User: The target is a DUF4296 domain-containing protein.

Target sequence: MKRYLLFLFSIFIILMACSHSDKDKERFMRCYKEILVARERYQDTTIANAEVIKTYRRNKYSEEQFFEDWRYYTQDPEEFIIMMDSIRTRAQRELMKLEKSK

Starting antibody Fv, numbered sequentially along each chain: VH: EVQLLESGPGLVKPSQTLSLTCTVSGGSISGPFVLWSWIRQHPGKGLEWIGYIFTGRTTNYNPSLKSRVAMSVDTSKNQFSLTLSSVTAADTAVYYCARLDLDYGGFDIWGQGTLVTVSS VL: DIQMTQSPSSLSASVGDRVTIACRASQSILSFVNWYQQKPGKAPKLLIYATSRLFSGVPSRFSGSGSGTDFTLTISSVRPEDFATYFCQQGVITPATFGQGTKVDIK

This is the structural model for those sequences.
């Protein structure tokens, strides 16, 4: 009886840890977009990589969490294609704005 | 400049396990926004993706190979590795390690490749 | 899985010719096609990513276009060093898949 309840509670925790919300998706997309922008803005690889690390931190990511989310979203191909199109479009738009303001 | 080099035995007998290691030089295997991959090319044929790995934790394998493939990372040696179990002649190929850069969405750095022949 | 189908399988061209290689995806991948060049005995090299973006150090005679399912690699004026096999590739949908290749022979 008690072991059965502990087993069910463990399954519930695992299922809750695997769920992704609309907020989680927006954070992933924002982080990815910001990284693309940073890599285009900073031609020096050392500076660009430091900006990527700051971008993870700013978006409340560890690097491993970001790659886990990347793997998660790539498993839904129709949705991931839409996400990537949005990510790259937003990045291109932001870069165009930065170029004009210079 | 980051460079990749495959190493391992060039000849493997059928039913044995193929083991390869990729050594990363000129940069860290823990560099941001990249994944590490194995890709193979059969004689006179196209390229087949085997899998990705992220710093020794999460892997993503080609479904066609998933039951036989394992990948791992050794950050202290700046290396990542491939094992392929229960090999047959169909596994004869040139094996490449490659870096997937998520900025490009493509494999921007490749090793030189190593031929692995499966023969009795 | 996404099949990537290239045409032609091979072609011959003279120096200075315009070469066009087609790639078709079995379902829409929007603009997420990469192109690679492979010379005999060598590893592939990334030429073009995101359909039309030139990778660092790639000569401007290479260009890419397309969207959805139909994509094209163009070499505007073929040089002797362009003798190679060319592959299209998608990695936006797992598993990553490559076209079967197009061998370009220089006459």
């Amino acid at each position: 009886m008690k072991r059965y309840l502990l087993f069910l509670f463990s399954i519930f925790i695992i299922l809750m840890a695997c769920s992704h919300s609309d907020k989680d998706k927006e954070r992933f997309m924002r982080c990815y977009k910001e990284i693309l922008v940073a890599r285009e803005r900073y031609q020096d690889t050392t500076i660009a990589n430091a900006e990527v690390i700051k971008t993870y931190r700013r978006n409340k990511y560890s690097e491993e969490q970001f790659f886990e989310d990347w793997r998660y979203y790539t498993q839904d191909p129709e949705e991931f294609i839409i996400m990537m199109d949005s990510i790259r479009t937003r990045a291109q738009r932001e870069l165009m704005k930065l170029e004009k303001s210079k | 400049e980051v460079q990749l080099l495959e190493s391992g035995p060039g000849l493997v007998k059928p039913s044995q396990t193929l083991s390869l290691t990729c050594t990363v030089s000129g940069g860290s295997i823990s560099g941001p926004f990249v994944l590490w991959s194995w890709i193979r090319q059969h004689p006179g044929k196209g390229l087949e993706w085997i899998g990705y790995i992220f710093t020794g934790r999460t892997t993503n394998y080609n479904p066609s190979l998933k039951s036989r493939v394992a990948m791992s990372v050794d950050t202290s040696k700046n290396q990542f590795s491939l094992t392929l179990s229960s090999v047959t002649a169909a596994d004869t190929a040139v094996y490449y390690c490659a870096r997937l850069d998520l900025d490009y969405g493509g494999f921007d750095i490749w090793g030189q490749g190593t031929l692995v022949t499966v023969s009795s | 899985d996404i099949q990537m189908t290239q045409s032609p399988s091979s072609l011959s061209a003279s120096v200075g010719d315009r070469v066009t290689i087609a790639c078709r995806a079995s379902q829409s991948i929007l603009s997420f096609v990469n192109w690679y060049q492979q010379k005999p005995g060598k590893a592939p090299k990334l030429l073009i990513y995101a359909t039309s973006r030139l990778f660092s150090g790639v000569p401007s005679r290479f260009s890419g276009s397309g969207s959805g399912t139909d994509f094209t690699l163009t070499i505007s004026s073929v040089r002797p060093e362009d003798f190679a096999t060319y592959f299209c590739q998608q990695g936006v949908i797992t598993p990553a898949t490559f076209g079967q290749g197009t061998k370009v022979d220089i006459k």

All structures and binding outcomes here are computed, not measured.

Light-chain S28 grazes the target's I81. Is the S28Q variant predicted to bind more strongly?

Reply: No, it appears to bind far more weakly, and no reliable pose emerges. Serine's marginal contact does not explain so large a loss.

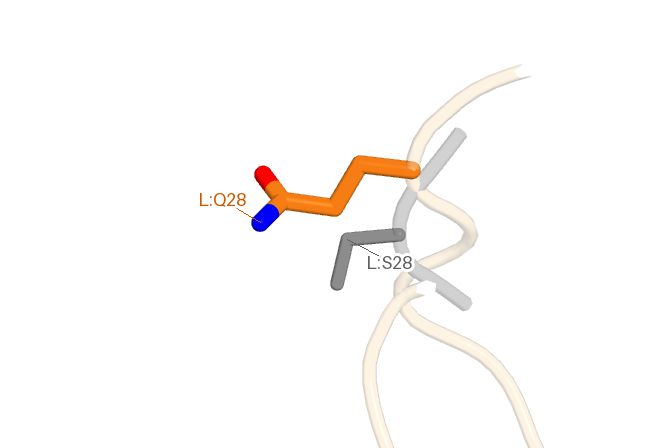
Light-chain S28Q is overlaid on the earlier pose, old side chain gray and new orange, with no target residues (blue in other close-ups) near enough to draw. Dashes in these pictures mark polar contacts in a single prediction; the text counts only contacts that most of the models share.

User: Light-chain I29 also brushes the target's I81. Is I29E predicted to be a stronger binder, a weaker binder or unchanged?

Reply: A much weaker binder in the prediction, with no settled pose. This position usually faces inward to support CDR-L1, so a charge here may distort the loop.

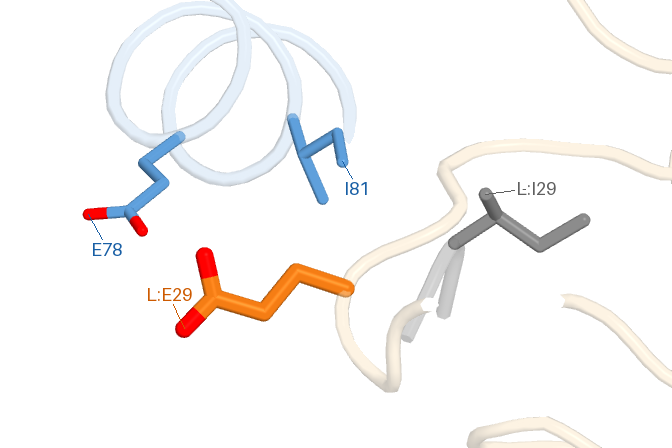
Light-chain I29E is overlaid on the earlier pose beside target E78 and I81.

User: Heavy-chain V34, in CDR-H1, lightly touches the target's F67. Is V34P expected to increase affinity?

Reply: No, a decrease is expected, and the pose is uncertain. Proline restricts the backbone and lacks an amide hydrogen, which may displace neighboring heavy-chain F33 and L35 from the target's aromatic residues. The starting design remains the parent.

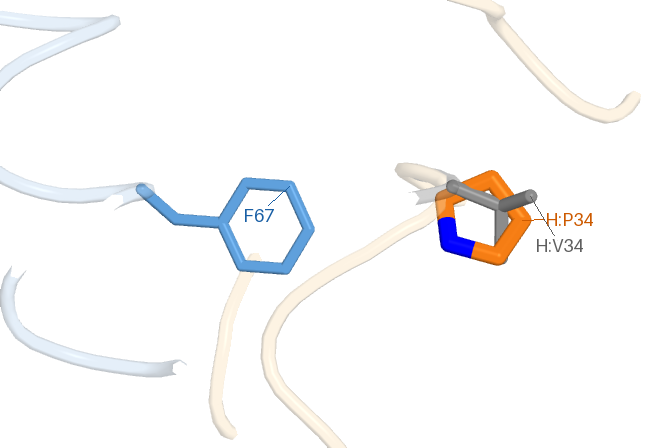
Heavy-chain V34P is overlaid on the earlier pose beside target F67.

User: Heavy-chain P32 rests against the target's N49 and V52, and its backbone hydrogen-bonds to R39. Heavy-chain T58, in CDR-H2, contacts the target's E68 and R71, hydrogen-bonding to E68. Is P32L with T58I predicted to bind more strongly?

Reply: Yes, it appears to, and this variant becomes the parent. L32 keeps the target's N49 and V52 and adds I53, while I58 lies against E64, E68 and R71. The larger nonpolar side chains probably cover enough helix surface to outweigh losing both hydrogen bonds. Neither mutation can be credited alone.

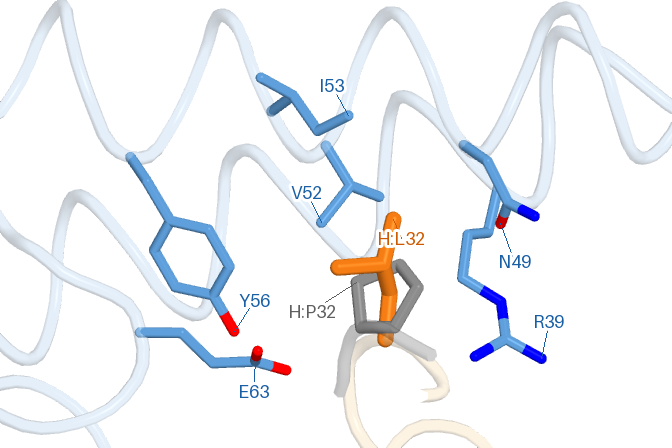
Heavy-chain P32L is shown with target R39, N49, V52 and I53.

User: In this parent, light-chain S28 still grazes the target's I81. Where does the prediction place S28V: stronger, weaker or unchanged?

Reply: Among the weaker predicted binders. The antibody adopts a different pose, where V28 meets the target's L95 and E99 and its backbone hydrogen-bonds to Q92. These contacts apparently do not make up for the rearrangement. Since glutamine also loses, small, polar serine may suit this loop better.

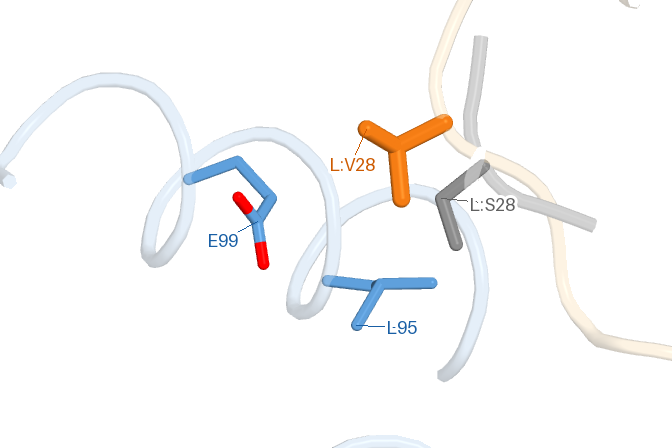
Light-chain S28V is shown near target L95 and E99, with the parent overlaid on the new pose.

User: Heavy-chain R57 forms a salt bridge with the target's E64. Heavy-chain L102, in CDR-H3, sits against the target's F67 and W70, with backbone hydrogen bonds to Y32 and R88. Are R57D and L102V together expected to raise affinity?

Reply: No, a large drop is expected, with no dependable pose. Aspartate may repel the target's E64, and the shorter valine may fall short of the aromatic rings. Either or both could be responsible.

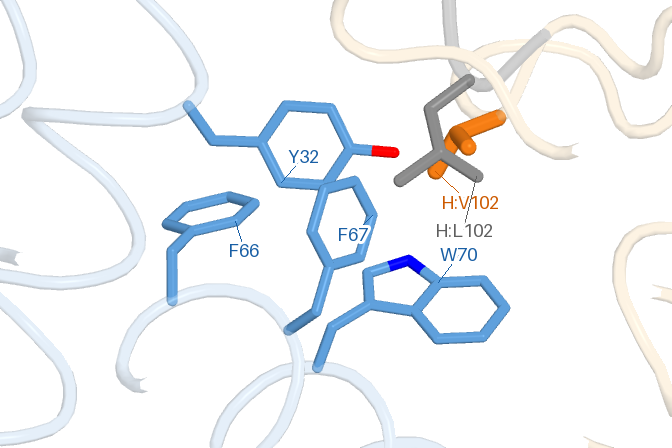
Heavy-chain L102V is shown with target Y32, F66, F67 and W70.

User: Heavy-chain V34 still only brushes the target's F67. Is V34P predicted to strengthen binding alongside P32L and T58I?

Reply: No, binding appears far weaker than the parent's, and the antibody cannot be placed reliably. Losing in both backgrounds suggests that proline disturbs the backbone here.

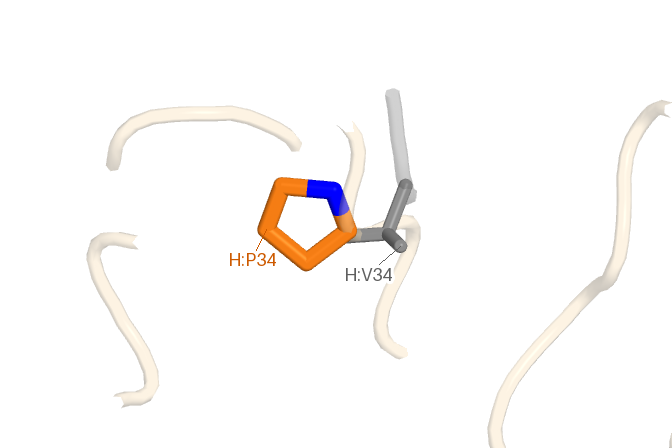
Heavy-chain V34P is shown with no target residue near enough to draw.

User: Heavy-chain D103, in CDR-H3, contacts the target's L36, and its backbone hydrogen-bonds to R88. Does D103Q give stronger, weaker or unchanged predicted binding?

Reply: Stronger predicted binding, so D103Q joins the parent. Glutamine keeps those contacts, lies against the target's R39 and hydrogen-bonds to the backbone of L36. The likely advantage is its longer reach and an amide that can donate a hydrogen bond, which charged aspartate cannot.

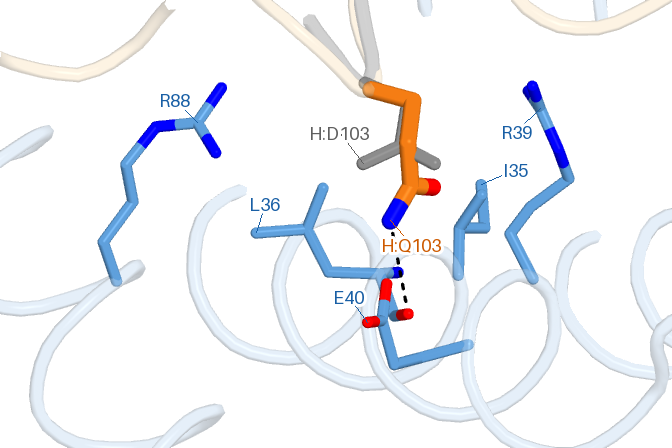
Heavy-chain D103Q is shown with target I35, L36, R39, E40 and R88.

User: Light-chain V92, in CDR-L3, nestles against the target's F80, I81 and M84. Is V92T expected to increase affinity?

Reply: No, a steep decrease is expected, and no convincing pose emerges. Threonine has nearly valine's shape but swaps a methyl for a hydroxyl, which probably finds no partner on this nonpolar patch.

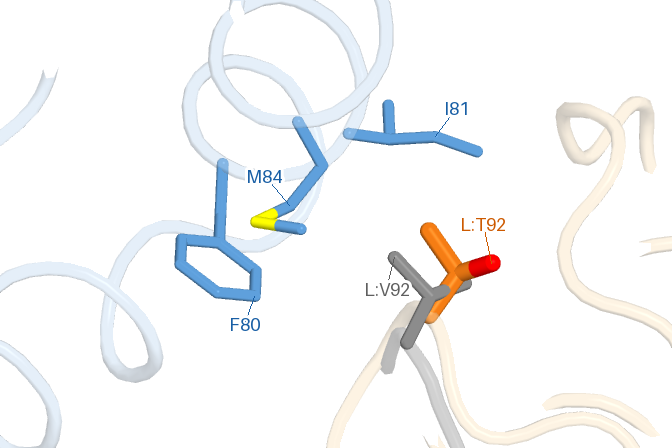
Light-chain V92T is overlaid on the parent's pose beside target F80, I81 and M84.

User: At that same patch, is light-chain V92D predicted to bind more strongly than the parent?

Reply: No, it appears to bind much more weakly, again without a clear pose. Burying a carboxylate against hydrophobic side chains would strip away its water with little compensation.

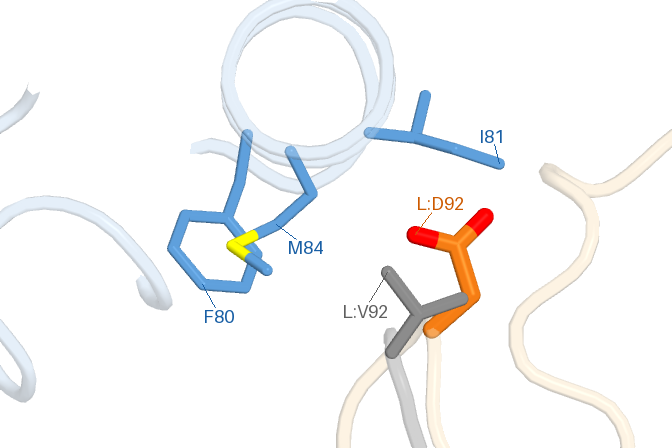
Light-chain V92D is overlaid on the parent's pose beside target F80, I81 and M84.

User: Light-chain V92A puts alanine there instead. Is the predicted binder stronger, weaker or unchanged?

Reply: Far weaker, as modelled. Alanine retains only the target's I81, and heavy-chain Q103 loses both its hydrogen bond to the target's L36 and its contact with R39. Being nonpolar seems insufficient: valine's bulk may also help seat the wider interface.

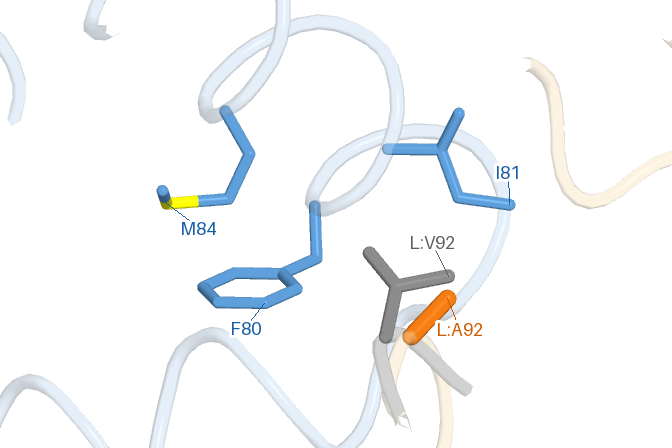
Light-chain V92A is shown with target F80, I81 and M84.

User: Light-chain L30, in CDR-L1, lies against the target's I81 and D85. Is L30Q expected to improve affinity?

Reply: No, a large decrease is expected. Glutamine merely grazes the target's R93. Heavy-chain L32 also loses the target's V52, and heavy-chain Q103 its hydrogen bond to L36. Leucine probably provides a hydrophobic anchor that holds both chains in position.

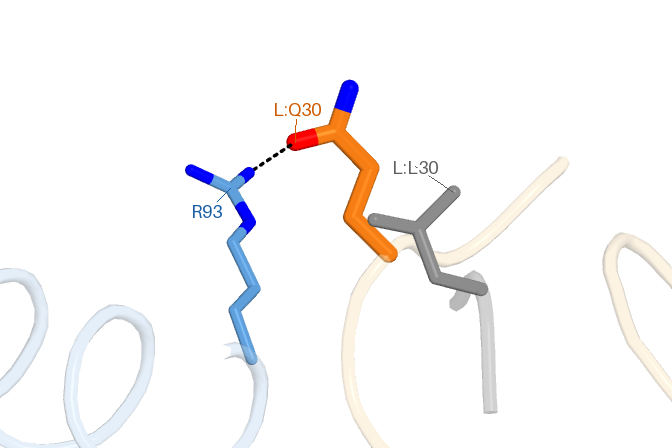
Light-chain L30Q is shown near target R93, with the parent overlaid on the new pose.

User: Heavy-chain Q103 contacts the target's L36 and R39, with hydrogen bonds to L36 and R88. Is Q103L predicted to bind more strongly?

Reply: No, it appears far weaker, and its pose is unresolved. Leucine's side chain, like aspartate's, cannot donate a hydrogen bond to the target's backbone, which suggests that glutamine's amide matters more than simply removing a charge.

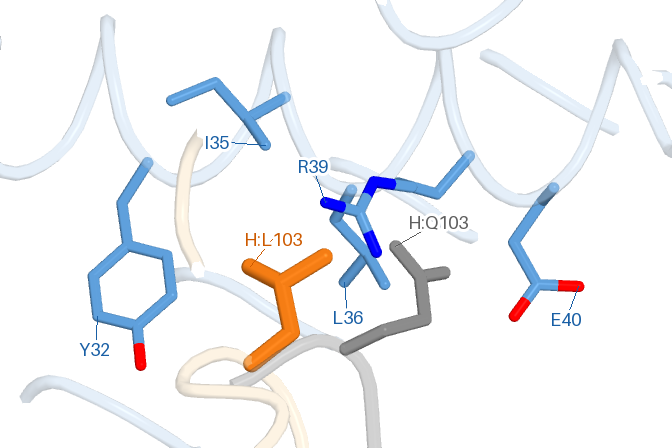
Heavy-chain Q103L is shown with target Y32, I35, L36, R39 and E40.

User: Heavy-chain G56, in CDR-H2, has no consistent contact with the target. How does G56S sort in the prediction: stronger, weaker or unchanged?

Reply: As a stronger predicted binder, so the parent now includes G56S. Serine makes no lasting contact either, so contacts do not explain the gain. Replacing flexible glycine might steady the loop.

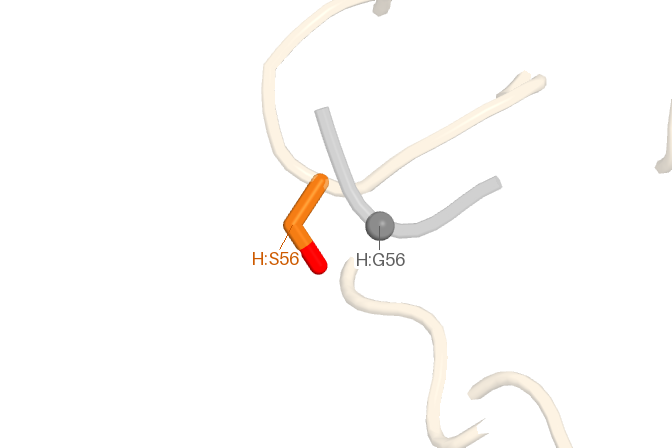
Heavy-chain G56S is shown with no target residue near enough to draw.

User: Heavy-chain F33, in CDR-H1, sits among the target's Y32, I35, L36 and F66, and its backbone hydrogen-bonds to E63. Is F33G expected to increase affinity?

Reply: No, a sharp fall is expected, with no trustworthy pose. Removing the ring probably empties a hydrophobic pocket between target helices and loosens the loop.

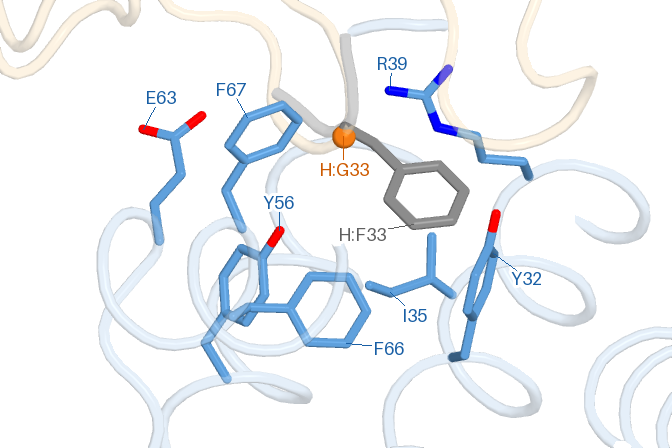
Heavy-chain F33G is shown with target Y32, I35, R39, E63 and F66.

User: With heavy-chain F33 in that pocket and V34 brushing the target's F67, is mutating them together, F33L and V34L, predicted to strengthen binding?

Reply: No, binding appears much weaker, and the placement is uncertain. Leucine may not fill the pocket as the ring does, though V34L could also disturb the loop, and their effects cannot be separated.

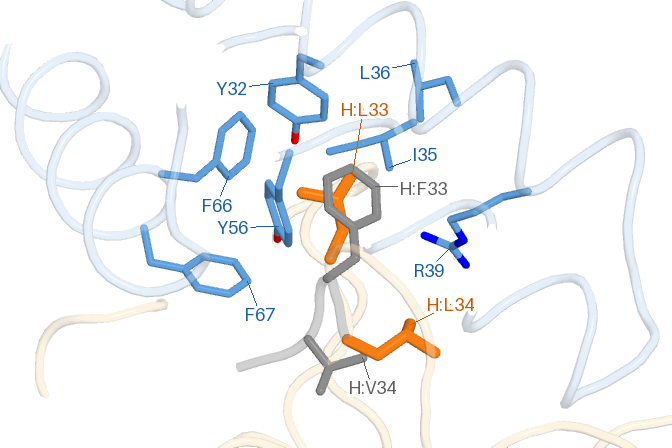
Heavy-chain F33L and V34L are shown with target Y32, I35, L36, F66 and F67.

User: Which design comes out best overall?

Reply: The one with heavy-chain P32L, G56S, T58I and D103Q and an unchanged light chain. It is predicted to bind far more strongly than the starting design, with a confidently modelled interface.

Final sequence: VH: EVQLLESGPGLVKPSQTLSLTCTVSGGSISGLFVLWSWIRQHPGKGLEWIGYIFTSRITNYNPSLKSRVAMSVDTSKNQFSLTLSSVTAADTAVYYCARLDLQYGGFDIWGQGTLVTVSS VL: DIQMTQSPSSLSASVGDRVTIACRASQSILSFVNWYQQKPGKAPKLLIYATSRLFSGVPSRFSGSGSGTDFTLTISSVRPEDFATYFCQQGVITPATFGQGTKVDIK

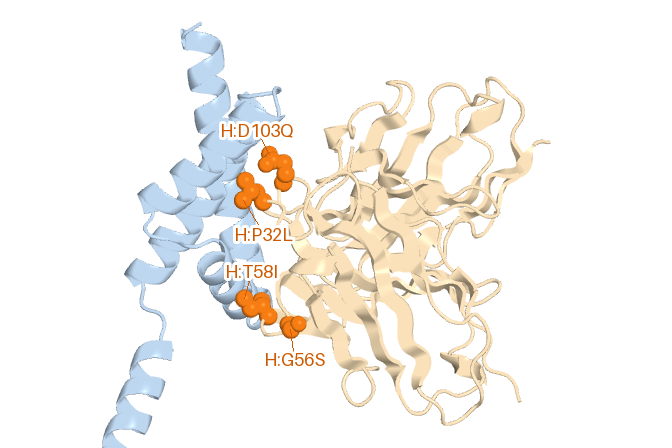
The final complex shows the target in pale blue, the binder in pale orange and the mutated side chains as orange spheres.

User: What does this target want from a binder?

Reply: The predictions favor well-fitted hydrophobic side chains against its helices. Heavy-chain F33 supplies an aromatic ring to the target's Y32, I35, L36 and F66, while heavy-chain L35, Y52, F54, L100 and L102 cover the target's F67 and W70. Light-chain L30, F32 and V92 cover the patch around the target's I81, where position 92 seems to need both valine's bulk and its nonpolar character. Heavy-chain L32 and I58 are favored as a pair.

Among polar residues, the predictions favor glutamine at heavy-chain 103, reaching the backbone of the target's L36, and serine at heavy-chain 56. The final model also has a salt bridge from heavy-chain D101 to the target's R39.

In the light chain, the predictions argue against polar replacements at 29, 30 and 92, shrinking V92, and glutamine or valine at 28. In the heavy chain, they disfavor proline at 34, leucine at 103, removing the F33 ring, and combining R57D with L102V.